# Substitutions in a minibinder against a DUF4160 protein

The target was a DUF4160 domain-containing protein from Bacteroidales.

Target sequence: MPEICRFFGIVIVMFADDHNPPHFHVKYGNHRALVGINSEVIRGQLPLRVVKLVSQWLDLHRDELMENWERLQRGEELMGIEPLK

Starting binder sequence: DNKSNMSKEEARVFVLEHIKIGREMLSEFVSLYDKGKLSIDEANRRAEAFIDVVDYASDYVAYPEVKKILFDGADEIGDGFLDIIEDLLANQ

Predicted starting complex, target first:
Amino acid sequence: MPEICRFFGIVIVMFADDHNPPHFHVKYGNHRALVGINSEVIRGQLPLRVVKLVSQWLDLHRDELMENWERLQRGEELMGIEPLK
Amino acid sequence: DNKSNMSKEEARVFVLEHIKIGREMLSEFVSLYDKGKLSIDEANRRAEAFIDVVDYASDYVAYPEVKKILFDGADEIGDGFLDIIEDLLANQ
Repeated sequence: MPEICRFFGIVIVMFADDHNPPHFHVKYGNHRALVGINSEVIRGQLPLRVVKLVSQWLDLHRDELMENWERLQRGEELMGIEPLK
Repeated sequence: DNKSNMSKEEARVFVLEHIKIGREMLSEFVSLYDKGKLSIDEANRRAEAFIDVVDYASDYVAYPEVKKILFDGADEIGDGFLDIIEDLLANQ
């Protein structure tokens, strides 16, 4: 599973997906969600505090997330992204 | 084999024991925070360790109603961790 970042028990993963706008996946314990990189729409369930932390991280790293999305579409290796600090 | 052979009552006891472990982990986390001894790096390690406990316990439970007990407890404890983490991040 192509993990690109983790912080505070939150795990960020990206998969190639031809059918959705650019997004990443979030795992936190039993919770799973899709998050749109540009739309910030959340599909799934995350505790409110997880949403806040992921949103802060997304705002800091949106360009890196978009670059990784494009690398996935080209079949290239993903780059790790710095955790929220 | 612990993963598939627990009765429903055994699974309930198992889950409650792991919720207790999680609460003890949170209690120590809060204590370190209150004493000014909790760095962001240590908070990260401890929050991840807690989630690892939840993941471990959930793998052993096949009964949906027992999993719900685990996940409800884990959500409450997790909120405690993340509340402190939000405060740490805001004050650096």

All structures and binding effects were computed and remain to be confirmed experimentally.

## Valine in place of Ala47

Valine in place of Ala47, in helix 2 of the binder, was predicted to be harmless. Both side chains rested against target Phe8, so the added methyl groups found no new partner. The starting sequence remained the template, the best design so far and the basis for the next substitution.

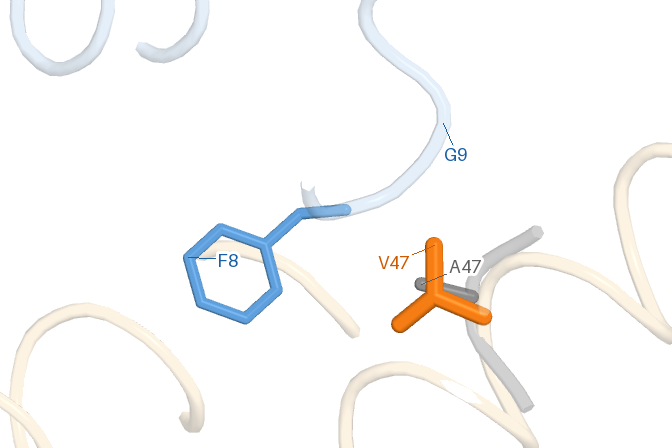
Valine (orange) in place of Ala47 (gray), with target Phe8 and Gly9 (blue). Throughout, dashed lines are the polar contacts of just the one model drawn; the text goes by what most predictions agree on, which may be fewer bonds.

## Asparagine in place of Glu48

With asparagine in place of Glu48, in helix 2, predicted affinity increased. Glutamate had formed a salt bridge with target Arg6. The shorter amide still touched Arg6 and hydrogen-bonded to the backbone of target Phe8 and Gly9, while binder Asp52 took over the salt bridge. Gaining backbone bonds while retaining a charge pair probably explained the benefit. This design became the template.

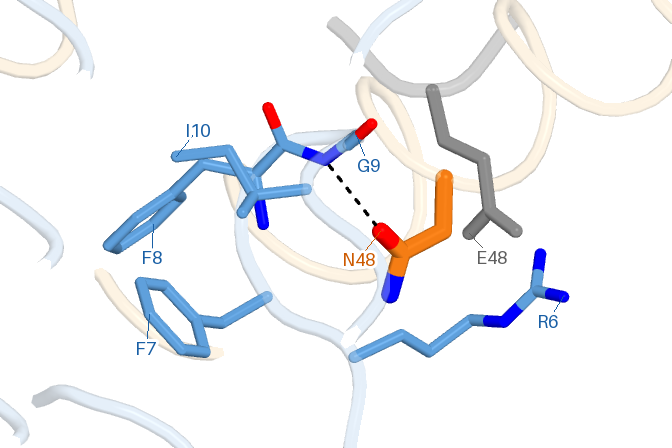
Asparagine in place of Glu48, with target Arg6 through Ile10.

## Histidine in place of Asn48

Histidine in place of Asn48 was far inferior by the score. The ring touched target Arg6 through Ile10 and added a hydrogen bond to the Phe7 backbone, but binder Asp52 lost its salt bridge. The bulkier side chain may have disrupted that pairing.

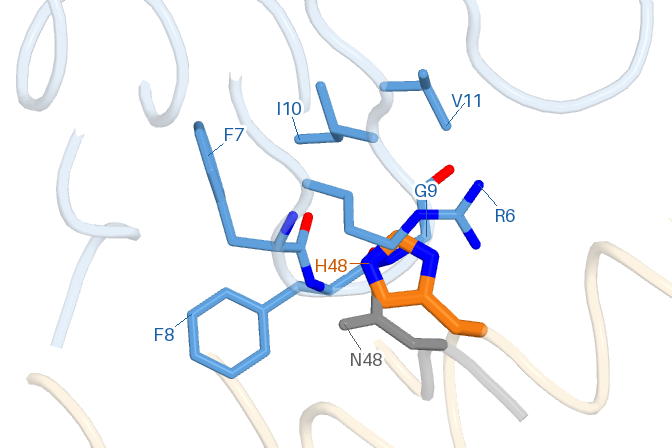
Histidine in place of Asn48, with target Arg6 through Val11.

## Phenylalanine in place of Asp75

Phenylalanine in place of Asp75, in helix 3, decreased predicted affinity. The ring lay along target Tyr28 through His31, but aspartate's hydrogen bond to His31 was gone. Broader packing apparently did not repay that loss.

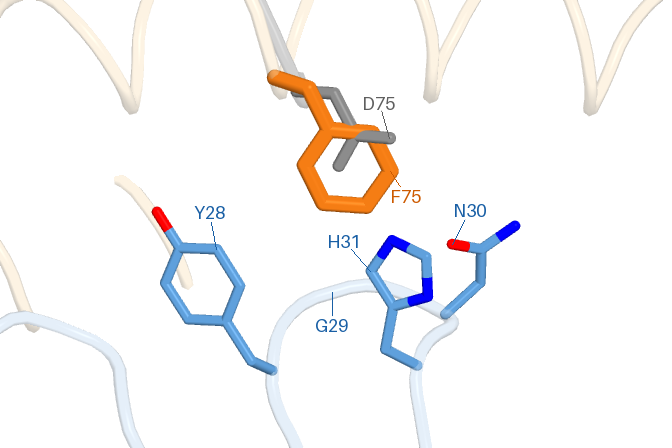
Phenylalanine in place of Asp75, with target Tyr28 through His31.

## Valine in place of Asn44

Valine in place of Asn44, in helix 2, was predicted to be very harmful. Asparagine had contacted target Phe7 and Phe8 and hydrogen-bonded to the Phe8 backbone. Valine's side chain cannot make that bond, a plausible cause, although the variant could not be reliably positioned on the target.

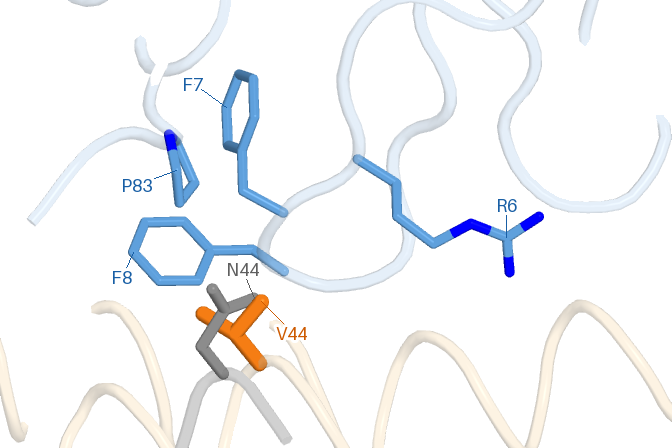
Valine in place of Asn44, with target Phe7 and Phe8.

## Tryptophan in place of Asp55

The design with tryptophan in place of Asp55, in helix 2, was superior by the score. Aspartate had made no lasting target contact. The indole reached Val11 and Lys27 on the target's strands and hydrogen-bonded to the Gly29 backbone, suggesting that the site suited a large ring bearing a donor. Trp55 joined Asn48 in the template.

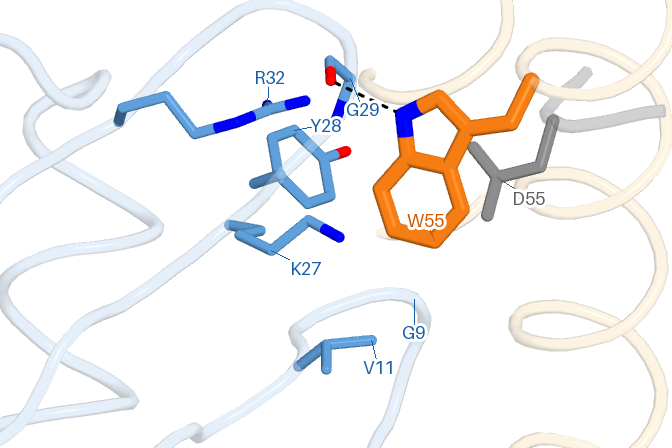
Tryptophan in place of Asp55, with target Val11, Lys27 and Gly29.

## Alanine in place of Asp52

With alanine in place of Asp52, in helix 2, predicted affinity decreased sharply. The salt bridge to target Arg6 disappeared, and alanine found no stable partner. Despite contacts gained elsewhere, the charge pair seemed hard to replace.

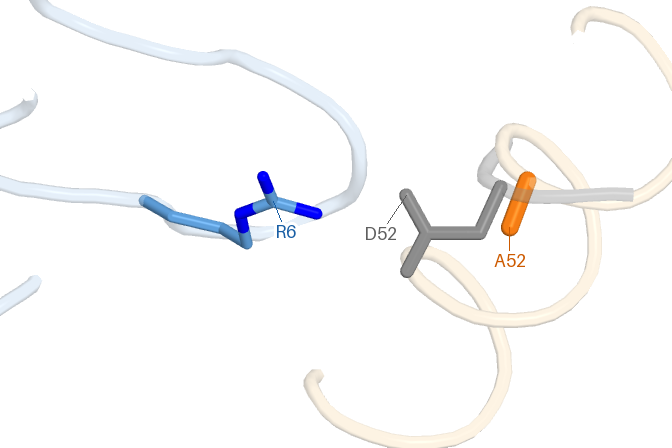
Alanine in place of Asp52, with target Arg6.

## Aspartate in place of Asn48

Aspartate in place of Asn48 was predicted to be strongly harmful. It kept the contact with target Arg6 and the bonds to the Phe8 and Gly9 backbone, so the contacts did not explain the result. A negative charge may have been costly near backbone carbonyls and binder Asp52.

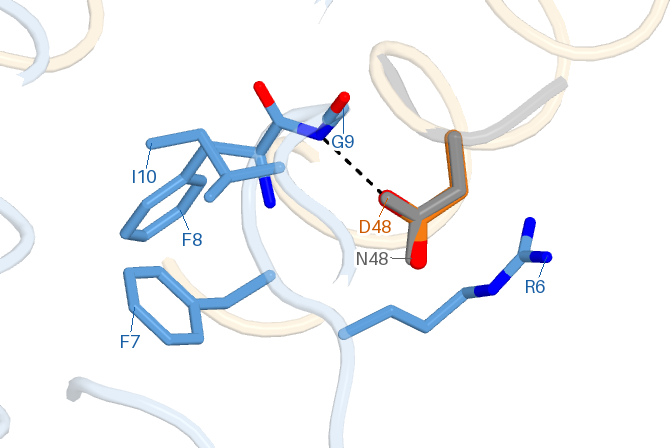
Aspartate in place of Asn48, with target Arg6, Phe8 and Gly9.

## Glycine in place of Leu82

Glycine in place of Leu82, in helix 3, gave a design far inferior by the score. Leucine had leaned against target Arg49, and the variant yielded no dependable binding arrangement. Glycine presumably removed nonpolar packing and may also have loosened the helix.

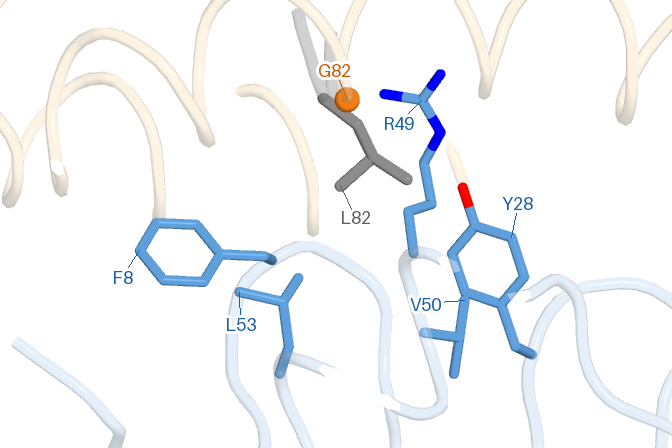
Glycine in place of Leu82, with target Tyr28, Arg49 and Leu53.

## Glutamate in place of Leu82

Glutamate in place of Leu82 greatly decreased predicted affinity. Although it might have paired with target Arg49, the complex was again too uncertain to interpret. Together, the two substitutions suggested a need for hydrophobic bulk here.

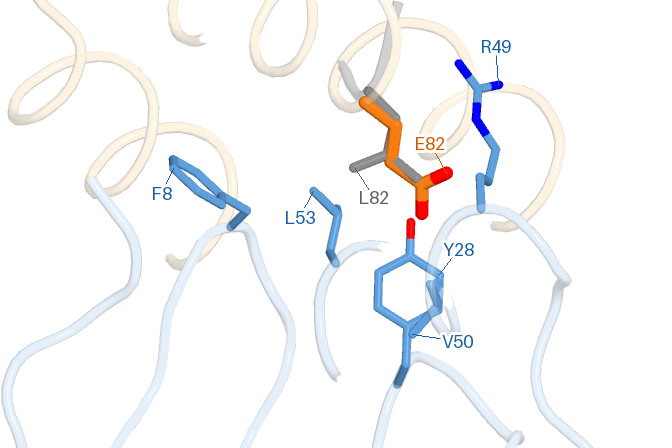
Glutamate in place of Leu82, overlaid on the template's pose, with target Tyr28, Arg49 and Leu53.

## Tryptophan in place of Ile40

Tryptophan in place of Ile40, in helix 2, left predicted affinity essentially unchanged. It retained isoleucine's contact with target Phe8, extended to Pro83, Leu84 and Lys85, and hydrogen-bonded to the Leu84 backbone. The wider footprint brought no clear benefit, and the template kept Ile40.

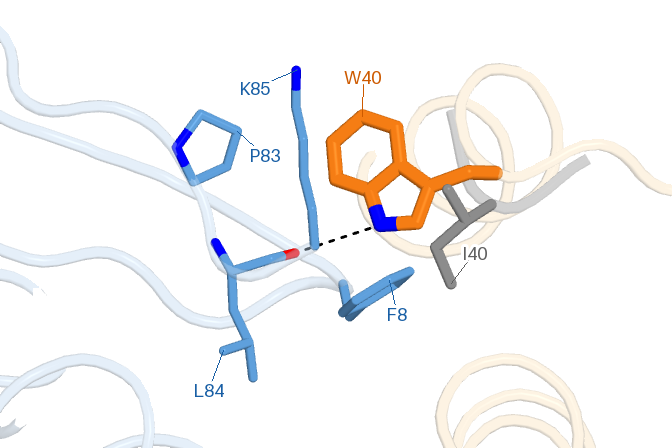
Tryptophan in place of Ile40, with target Phe8 and Pro83 through Lys85.

## Leucine in place of Phe71

Leucine in place of Phe71, in helix 3, was predicted to be harmful. Phenylalanine had covered target Gly29 and Asn30, whereas leucine reached only Asn30. Among other shifts, binder Trp55 lost its contacts with target Val11 and Lys27, so the cost may have been partly indirect.

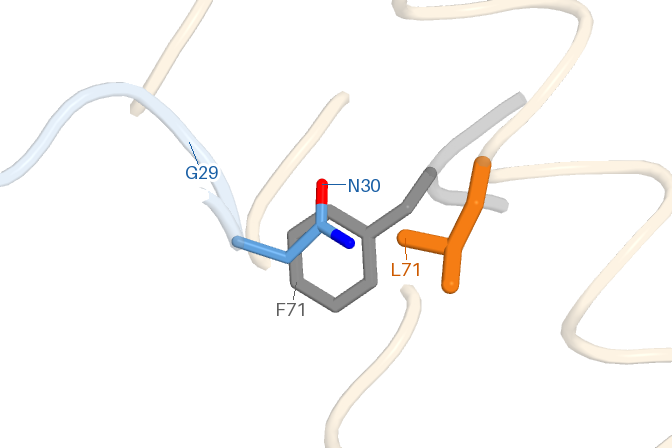
Leucine in place of Phe71, with target Gly29 and Asn30.

## Tryptophan in place of Glu86

With tryptophan in place of Glu86, in helix 3, the design was markedly inferior by the score. A salt bridge to target Arg49 gave way to packing against Arg49, Lys52, Leu53 and Gln56. This basic stretch of the target appeared to prefer a complementary charge to aromatic bulk.

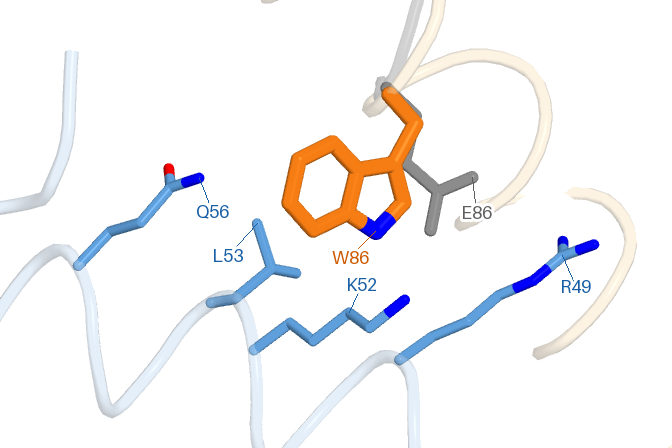
Tryptophan in place of Glu86, with target Arg49, Lys52, Leu53 and Gln56.

## Tryptophan in place of Ala47

Tryptophan in place of Ala47 decreased predicted affinity steeply. The ring reached beyond target Phe8 to Gly9 and Tyr28, but binder Asn48 and Trp55 lost their hydrogen bonds to the target backbone. Since valine had been tolerated, the indole probably exceeded the available space.

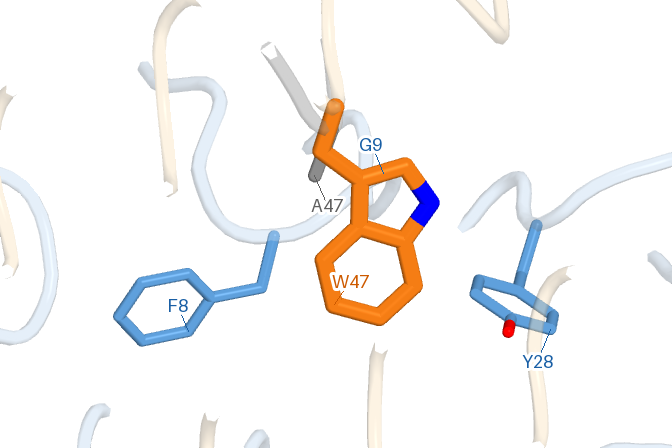
Tryptophan in place of Ala47, with target Phe8, Gly9 and Tyr28.

## Methionine in place of Ile51

Methionine in place of Ile51, in helix 2, was predicted to be helpful. In the template, isoleucine had touched only target Gly9. Methionine also reached Tyr28 and Gly29, and binder Trp55 gained contact with target Tyr28. The longer, flexible chain likely fitted better between these target segments, and it was carried forward.

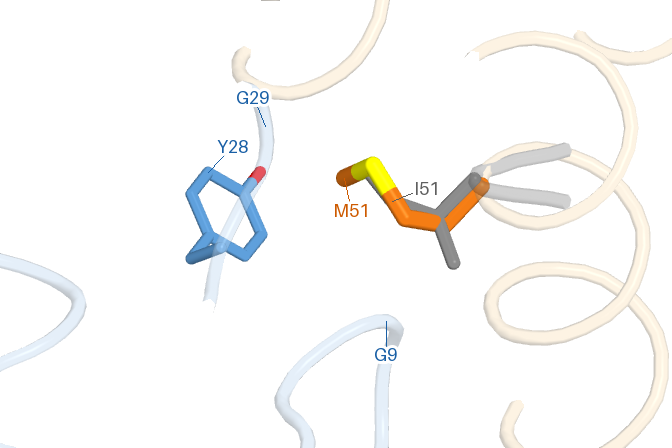
Methionine in place of Ile51, with target Gly9, Tyr28 and Gly29.

## Isoleucine in place of Leu89

Isoleucine in place of Leu89, in helix 3, was about equivalent by the score. It kept leucine's contact with target Phe8 but lost that with Lys85, which therefore seemed dispensable. The template retained Leu89.

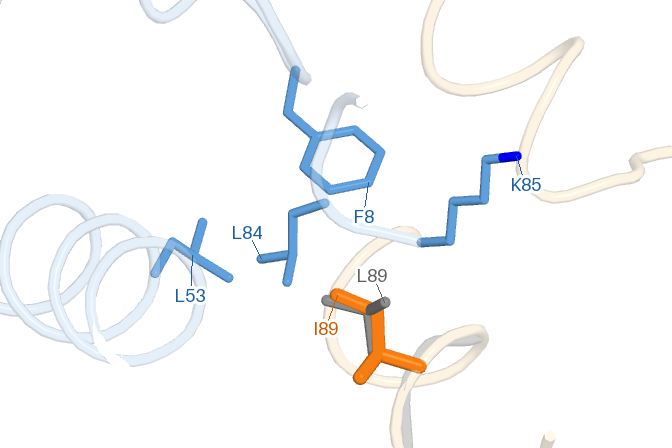
Isoleucine in place of Leu89, with target Phe8 and Lys85.

## Final design and target preferences

The best design combined asparagine in place of Glu48, methionine in place of Ile51 and tryptophan in place of Asp55. It was far superior to the starting design by the score, and its interface was modelled with confidence.

Final binder sequence: DNKSNMSKEEARVFVLEHIKIGREMLSEFVSLYDKGKLSIDEANRRANAFMDVVWYASDYVAYPEVKKILFDGADEIGDGFLDIIEDLLANQ

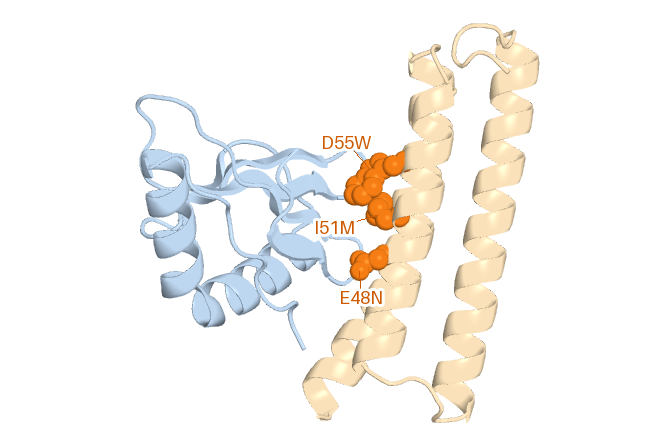
The final complex, with the target pale blue, the binder pale orange and the substituted side chains as orange spheres.

The predictions favored surrounding target Phe8 with nonpolar side chains at binder positions 40, 47, 85 and 89, while the small neutral amides of Asn44 and Asn48 bonded to that loop's backbone. Around target Lys27 through Asn30, they favored a flexible methionine at binder position 51 and aromatic rings at 55 and 71.

Acidic binder residues were preferred at 52 for target Arg6, at 75 for His31 and at 86 for Arg49. Binder Asp79 and Asp83, neither of which was varied, also paired with that arginine, while position 82 beside it was best left as leucine.

The changes to avoid, by these predictions, were removing the acids at 52, 75 or 86, losing the amide at 44, placing bulk or charge at 48, overfilling 47, shrinking 71, and truncating or charging 82. Extra packing did not improve predicted affinity when it displaced a salt bridge or hydrogen bond without adequate compensation.